Engineer: The target is dihydrofolate reductase from the Terrabacteria group.

Target sequence: MISLIAAYAHGRVIGKQGTIPWHLPDDMQYFKRTTSGHTIVMGYTTFASLGRPLPKRRNVVLTRRHTLEQPGIEVAHSIEDVLSLGDVFIIGGEEVYRQFLPLADRLYITEIELDVEGDRFFPAWDQQSFTLRASQEGLVDEKNPFPHTFFVYERKRPS

Starting binder: MIFPYMSEENLEALLEKYSEEELKKIIDKAKELGDKFSFNYAPATGKHFVYVPDPDDDDSWISYEVDENLNVISTDTI

The predicted pose of the binder on its target:
């Protein structure tokens, strides 16, 4: 099973200048509980931004680099390598989302009600190709100032 | 200039905003909060954050809201 997990603002903004242009702890906690105990797959730039492997997860970096060796990560060199891993969460960035969106069985999308400038985007996707399976309003408070909703979408299968 | 655990894009953006000398001071102050950190700017609120791994739970982050001199305004665990 191929799952993508992403949070994006209006216009599908996911990043600006190598960072996430908001602070939203509720979504960070959602990411942690959703991916804990699973295999996560990311591009090199996303791994570099995290600065370390995330604990309690199988960390896989998709890269063309043959010499990337760090404790706590595995390297995949192709989409086919990732497909051989079994069930995975694709956690970004933009290029990796674009590569795996056509193959995705499930999308975990946090939609953040925020206008912000970005230079990285979640790829355009056809919502009619997916069934909404879950919808949960995120916590809005002093620490979480932006309305946001956690959606789970599942790709429609021909019966 | 090489800053571990910082993306090249983030570093390039910071170098457009700060001189190398200013950036070294900013990084040195952020390292007082933790050896491995991420720096983040949230334009909608105008707030700056430094994230470090929680020394008591490595699956948690401590987030520091900081002023423009990296003085800690508030602290949270994520």
């Amino acid at each position: 099973m191929i799952s993508l997990i992403a949070a994006y603002a209006h216009g599908r903004v996911i990043g600006k200048q190598g960072t996430i242009p908001w602070h939203l702890p509720d979504d960070m906690q959602y990411f942690k509980r959703t991916t804990s105990g699973h295999t996560i797959v990311m591009g090199y730039t996303t791994f570099a931004s995290l600065g370390r492997p995330l604990p309690k997860r199988r960390n896989v970096v998709l890269t063309r680099r043959h010499t990337l060796e760090q404790p706590g990560i595995e390297v995949a060199h192709s989409i086919e390598d990732v497909l051989s891993l079994g069930d995975v969460f694709i956690i970004g960035g933009e290029e990796v989302y674009r590569q795996f969106l056509p193959l995705a069985d499930r999308l975990y999308i946090t939609e953040i009600e925020l206008d912000v400038e970005g230079d990285r985007f979640f790829p355009a996707w056809d919502q009619q190709s997916f069934t909404l399976r879950a919808s949960q309003e995120g916590l809005v408070d002093e620490k979480n100032p932006f309305p946001h909703t956690f959606f789970v979408y599942e790709r429609k299968r021909p019966s | 200039m090489i800053f571990p655990y910082m993306s090249e894009e983030n570093l390039e953006a910071l170098l457009e905003k700060y001189s190398e000398e200013e950036l070294k001071k900013i990084i040195d102050k952020a390292k007082e909060l933790g050896d491995k950190f991420s720096f983040n700017y949230a334009p909608a609120t105008g707030k700056h954050f430094v994230y470090v791994p929680d020394p008591d739970d490595d699956d948690s982050w401590i987030s520091y809201e900081v002023d423009e001199n990296l003085n800690v305004i508030s602290t949270d665990t994520i």

All structures and binding effects here are computed, not measured.

What happens with E9Y, in the binder's first helix, and S63P, in its third strand?

Analyst: This mutant is predicted to bind far worse, and no reliable bound arrangement emerges. E9 had a salt bridge to target R120, which tyrosine cannot make. S63 only grazed target H23, but proline lacks a backbone NH and may disrupt the strand. Either could be responsible.

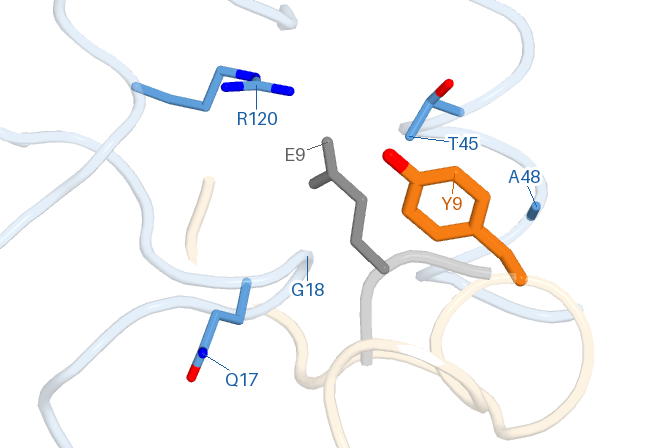
E9Y laid onto the earlier design's pose near target Q17, G18 and R120, with the old side chain gray, the new one orange and target residues blue. Dashes in these pictures mark polar contacts in a single prediction; a bond that most other predictions lack is treated as absent in the text.

Engineer: How about Y41I and F49Y, in the first and second strands?

Analyst: The modelled interaction gets weaker. Position 41 stays marginal to the interface, and Y49 leans on target H23 as phenylalanine did. Binder A44 gains target L114 while binder P43 loses target V116, so the loop between the strands may shift.

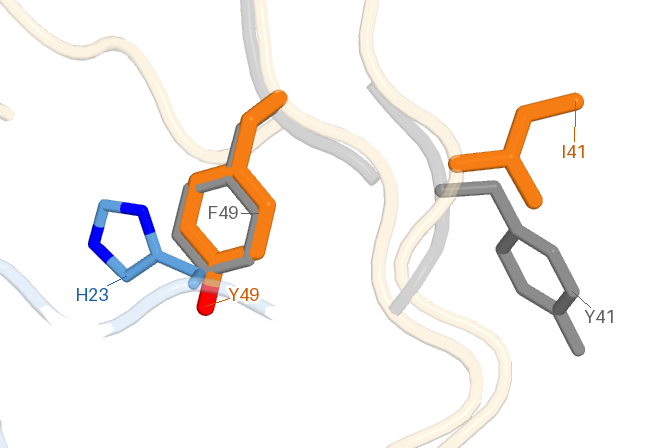
Y41I and F49Y, shown with target H23.

Engineer: And E9K with the loop substitution D59E?

Analyst: Predicted binding is worse. K9 has no lasting target contact, giving up the R120 salt bridge. E59 keeps its charge but pairs with target K56 instead of R57, perhaps because of its extra length.

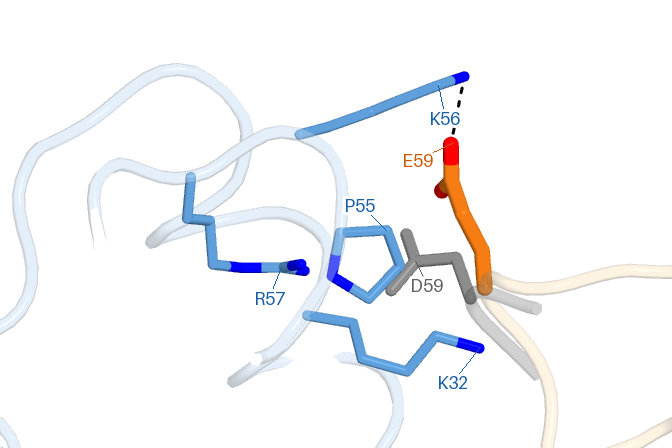
D59E beside target K32, P55, K56 and R57.

Engineer: What about Y5F, near the N-terminus, with D59L?

Analyst: The pair weakens the modelled interaction. F5 keeps target G51 and adds L50. L59 still rests against target P55 and K56 but cannot form the R57 salt bridge, the likelier cost in such a basic patch.

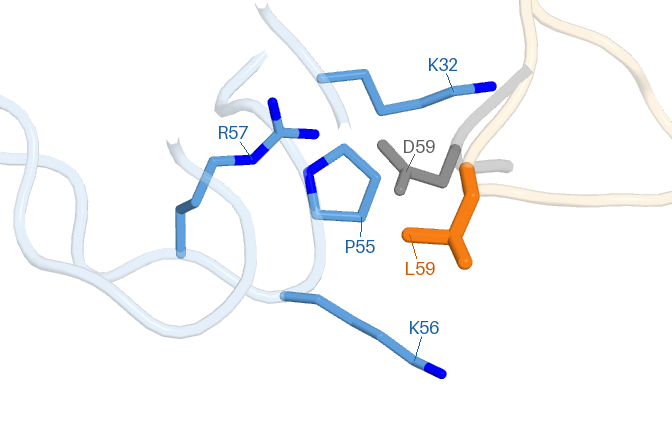
D59L among target K32, P55, K56 and R57.

Engineer: Take P43I and T45L, both in the loop after the first strand.

Analyst: That mutant is predicted to bind worse. Proline nestled against target P21 and V116, whereas isoleucine only skims K16 and P21. L45 meets target F146 as threonine did, so the added hydrophobic bulk finds no new partner.

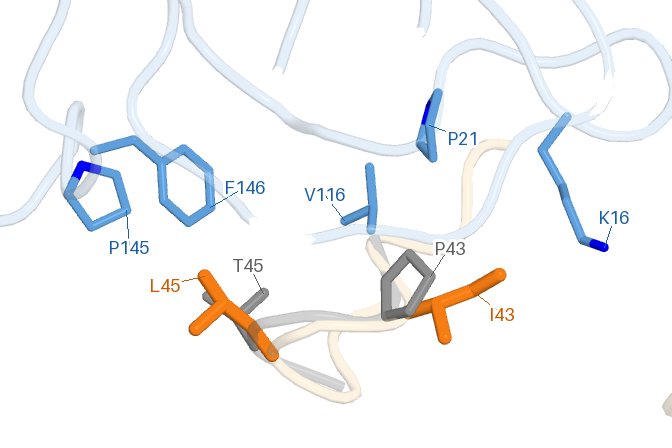
P43I and T45L with target K16, P21, V116 and F146.

Engineer: How does Y51E, in the second strand, fare with D59N?

Analyst: The modelled interaction gets much weaker, with no dependable placement on the target. Y51 hydrogen-bonded to target H23 and lay against H23 and M28, a surface glutamate would cover poorly. Asparagine also removes the charge that paired with target R57.

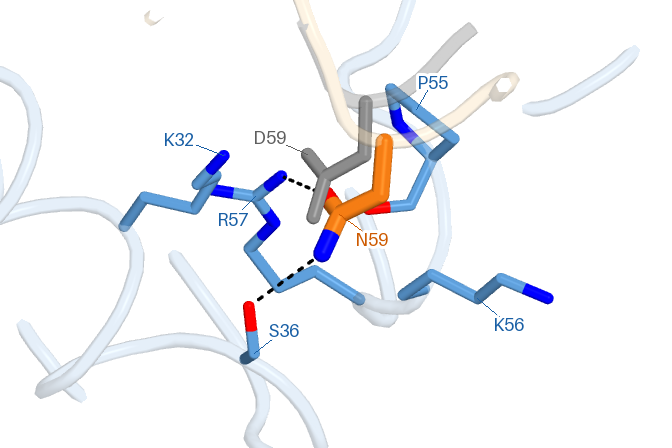
D59N near target K32, P55, K56 and R57.

Engineer: What do S38I, in the first strand, and P43A do?

Analyst: Together they are predicted to bind better, and this mutant becomes the template. Serine had no stable partner, while I38 makes a hydrophobic contact with target L50. A43 gives up V116, but it and binder A44 now form backbone hydrogen bonds with target P21. Replacing proline frees an NH and may let the loop settle closer. The credit cannot be divided between them.

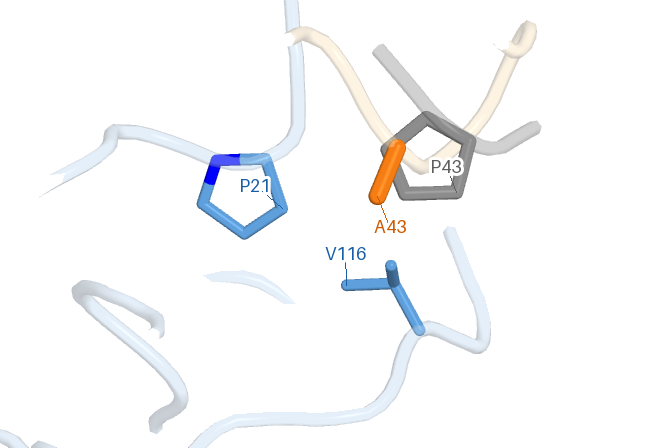
P43A next to target P21 and V116.

Engineer: On that template, what about K36H, in a loop, and T77V, in the last strand?

Analyst: Predicted binding is essentially unchanged, so the template stays. H36 keeps lysine's contact with target R52 and adds a hydrogen bond to the G51 backbone, but binder W61 loses R52 and binder E16 loses its bond to target Q17. Position 77 only brushes target Q29 either way.

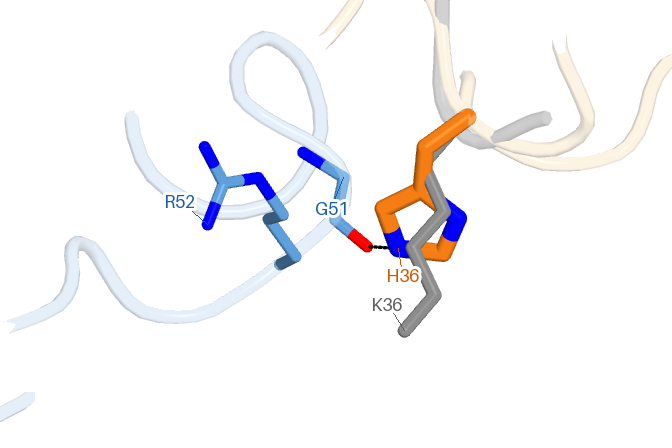
K36H with target G51 and R52.

Engineer: And E16L, in the first helix, with I38V?

Analyst: The modelled interaction holds about level. Leucine cannot hydrogen-bond to target Q17, and the shorter valine scarcely reaches target L50. Neither contact seems indispensable, and the template is kept.

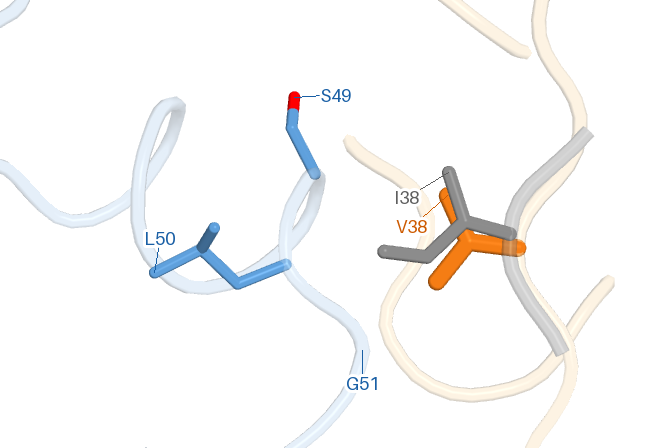
I38V facing target S49, L50 and G51.

Engineer: What comes of N10H, also in that helix, with F49N?

Analyst: They are predicted to bind worse. H10 adds target T19 and a backbone bond to Q17. N49 still meets target H23, but without an aromatic ring to lay against it. Binder N40 also loses its bond to the target's W22 backbone, and these losses may outweigh the gains.

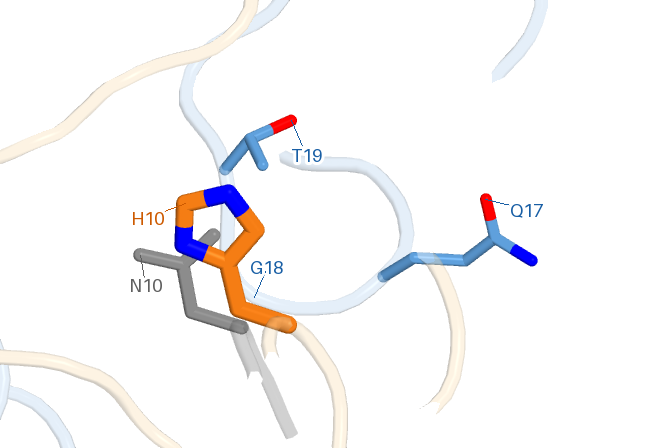
N10H alongside target Q17, G18 and T19.

Engineer: How about Y5L with E9R?

Analyst: There is little change in predicted binding, and the template stands. L5 trades target G51 for S49. R9 replaces the salt bridge to target R120 with a like-charge approach, though it also removes E9's possible repulsion with target D119. Those effects may offset each other, or L5 may compensate.

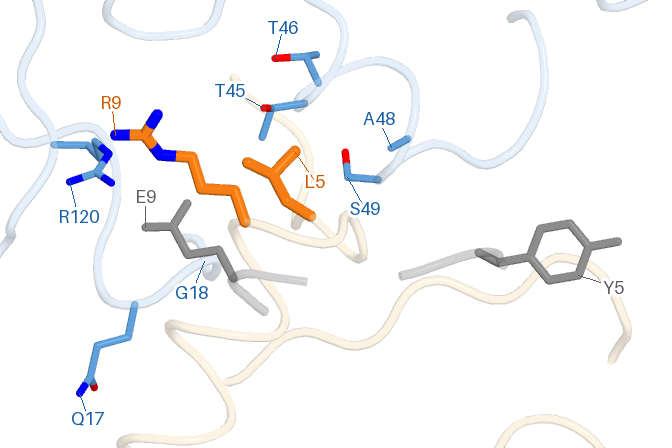
E9R and Y5L near target Q17, G18, S49 and R120.

Engineer: What if Y41M is combined with Y51N?

Analyst: The mutant is predicted to bind much worse. M41 stays peripheral, like the tyrosine. N51 loses the hydrogen bond to target H23 and the contact with M28, and binder N40 lets go of target I20. Both replacements of Y51 accompany large drops, suggesting that its ring and hydroxyl anchor this region.

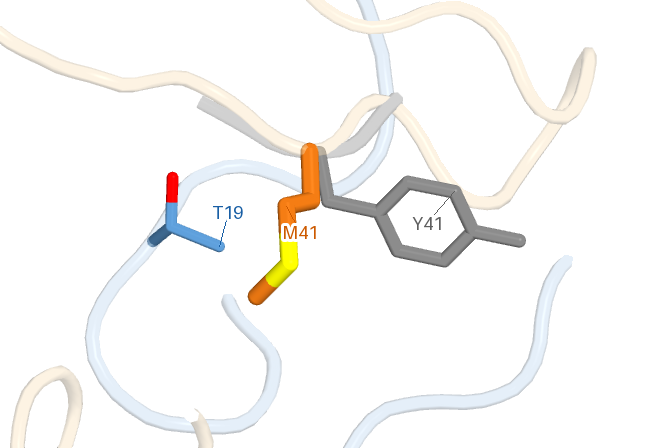
Y41M beside target T19.

Engineer: And D59E with V72I, a loop substitution?

Analyst: The modelled interaction weakens. Position 72 stays off the target, while E59 loses the salt bridge to target R57 despite gaining a backbone bond to K32. Aspartate's shorter reach seems to matter as well as its charge.

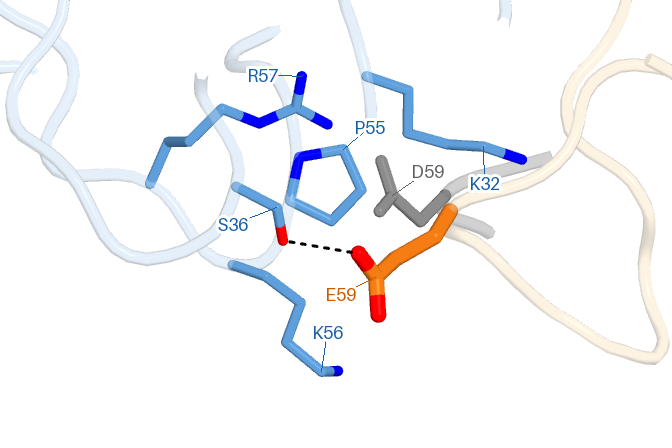
D59E with target K32, P55, K56 and R57.

Engineer: What about I38S and N40F, both in the first strand?

Analyst: Predicted binding is far worse. S38 loses target L50. N40 hydrogen-bonded to the backbone of target I20 and W22, whereas phenylalanine simply lies against T19. Since trimming I38 was tolerated earlier, the lost hydrogen bonds are the stronger suspect.

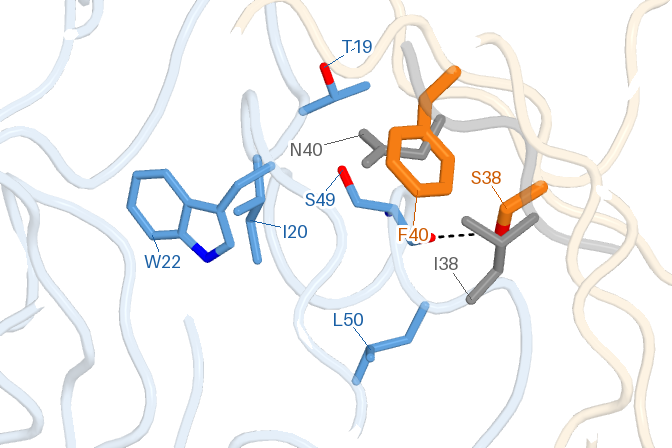
N40F and I38S with target T19, I20, W22 and L50.

Engineer: How do P4K, near the N-terminus, and A42V, in the first strand, fare?

Analyst: They make the modelled interaction much weaker. Position 4 loses only a glancing contact with target A48. V42 touches target H23 as well as W22, but binder N40 loses its bond to W22 and binder A43 its bond to P21. The branched side chain probably holds the two backbones apart.

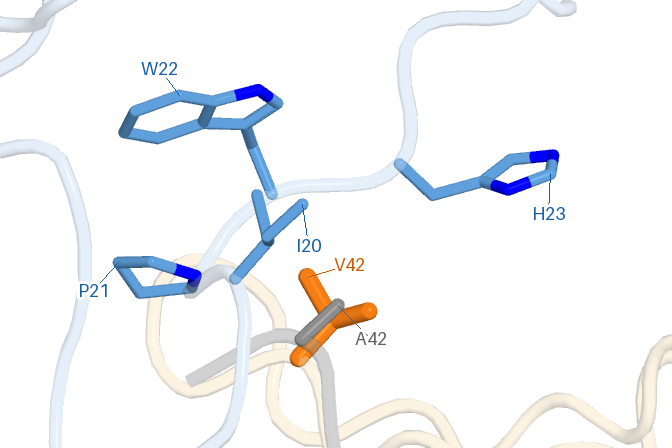
A42V against target I20, P21, W22 and H23.

Engineer: And Y5N with N10R?

Analyst: This mutant is predicted to bind better and becomes the template. N5 makes only light contact where tyrosine leaned on target G51, and R10 extends from target G18 to T19. Binder M6 and E9 gain hydrogen bonds to the backbone of target A48 and G18, respectively, although N40 loses its bond to W22. The N-terminal region may seat more closely, but neither substitution is isolated.

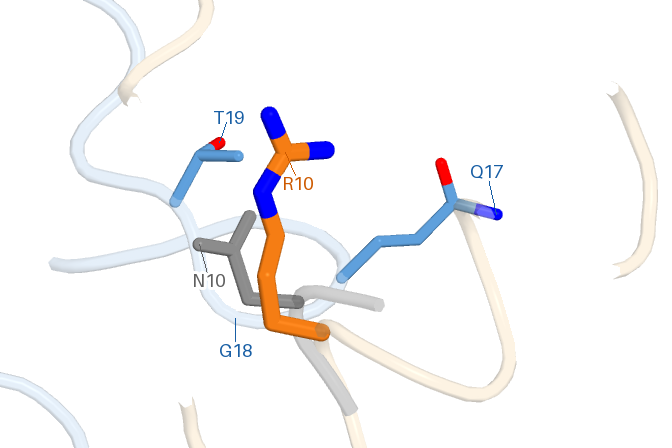
N10R along target Q17, G18 and T19.

Engineer: What about F3Y, near the N-terminus, with K36H?

Analyst: The modelled interaction is weaker than the template's. Position 3 remains off the target, and H36 touches target R52 without the G51 bond seen earlier. Binder E9 loses its bond to target G18, while binder I78 gains one to target K32. These contacts do not clearly explain the drop.

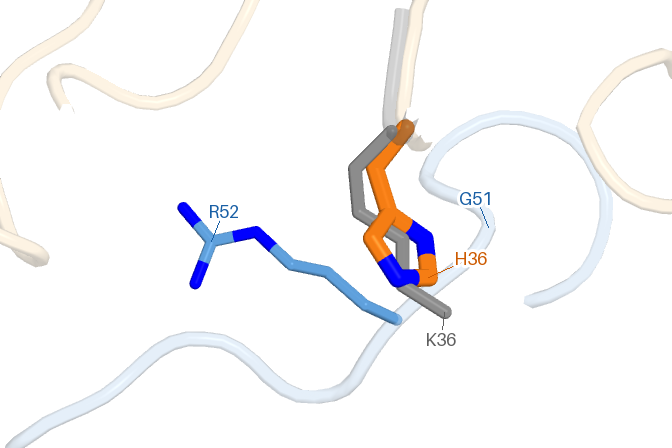
K36H near target G51 and R52.

Engineer: Which design is best overall?

Analyst: The one carrying Y5N, N10R, S38I and P43A, which is predicted to bind far better than the start, with a confidently modelled interface.

Final binder: MIFPNMSEERLEALLEKYSEEELKKIIDKAKELGDKFIFNYAAATGKHFVYVPDPDDDDSWISYEVDENLNVISTDTI

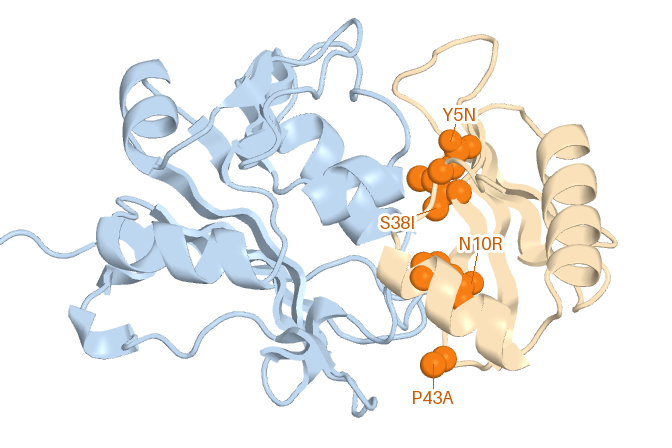
The final complex, with the target pale blue, the binder pale orange and side chains that differ from the start as orange spheres.

Engineer: So what does this target want from a binder?

Analyst: The predictions favor a close fit along the target's loop from Q17 to H23. On the binder, that means asparagine at 40 to hydrogen-bond to the loop's backbone, small alanines at 42 and 43, an aromatic ring at 49 against target H23, and tyrosine at 51 spanning H23 and M28. Aspartate at 59 suits the target's basic patch, pairing with R57. A hydrophobic side chain at 38, facing target L50, and N5 with R10 also feature in the favored design, while the charge at 9 looks negotiable.

The predictions argue against bulk at 40, 42 and 43, replacing Y51 with a smaller polar residue, lengthening or neutralizing D59, and possibly proline in the third strand. Because substitutions came in pairs, each of these preferences is an inference.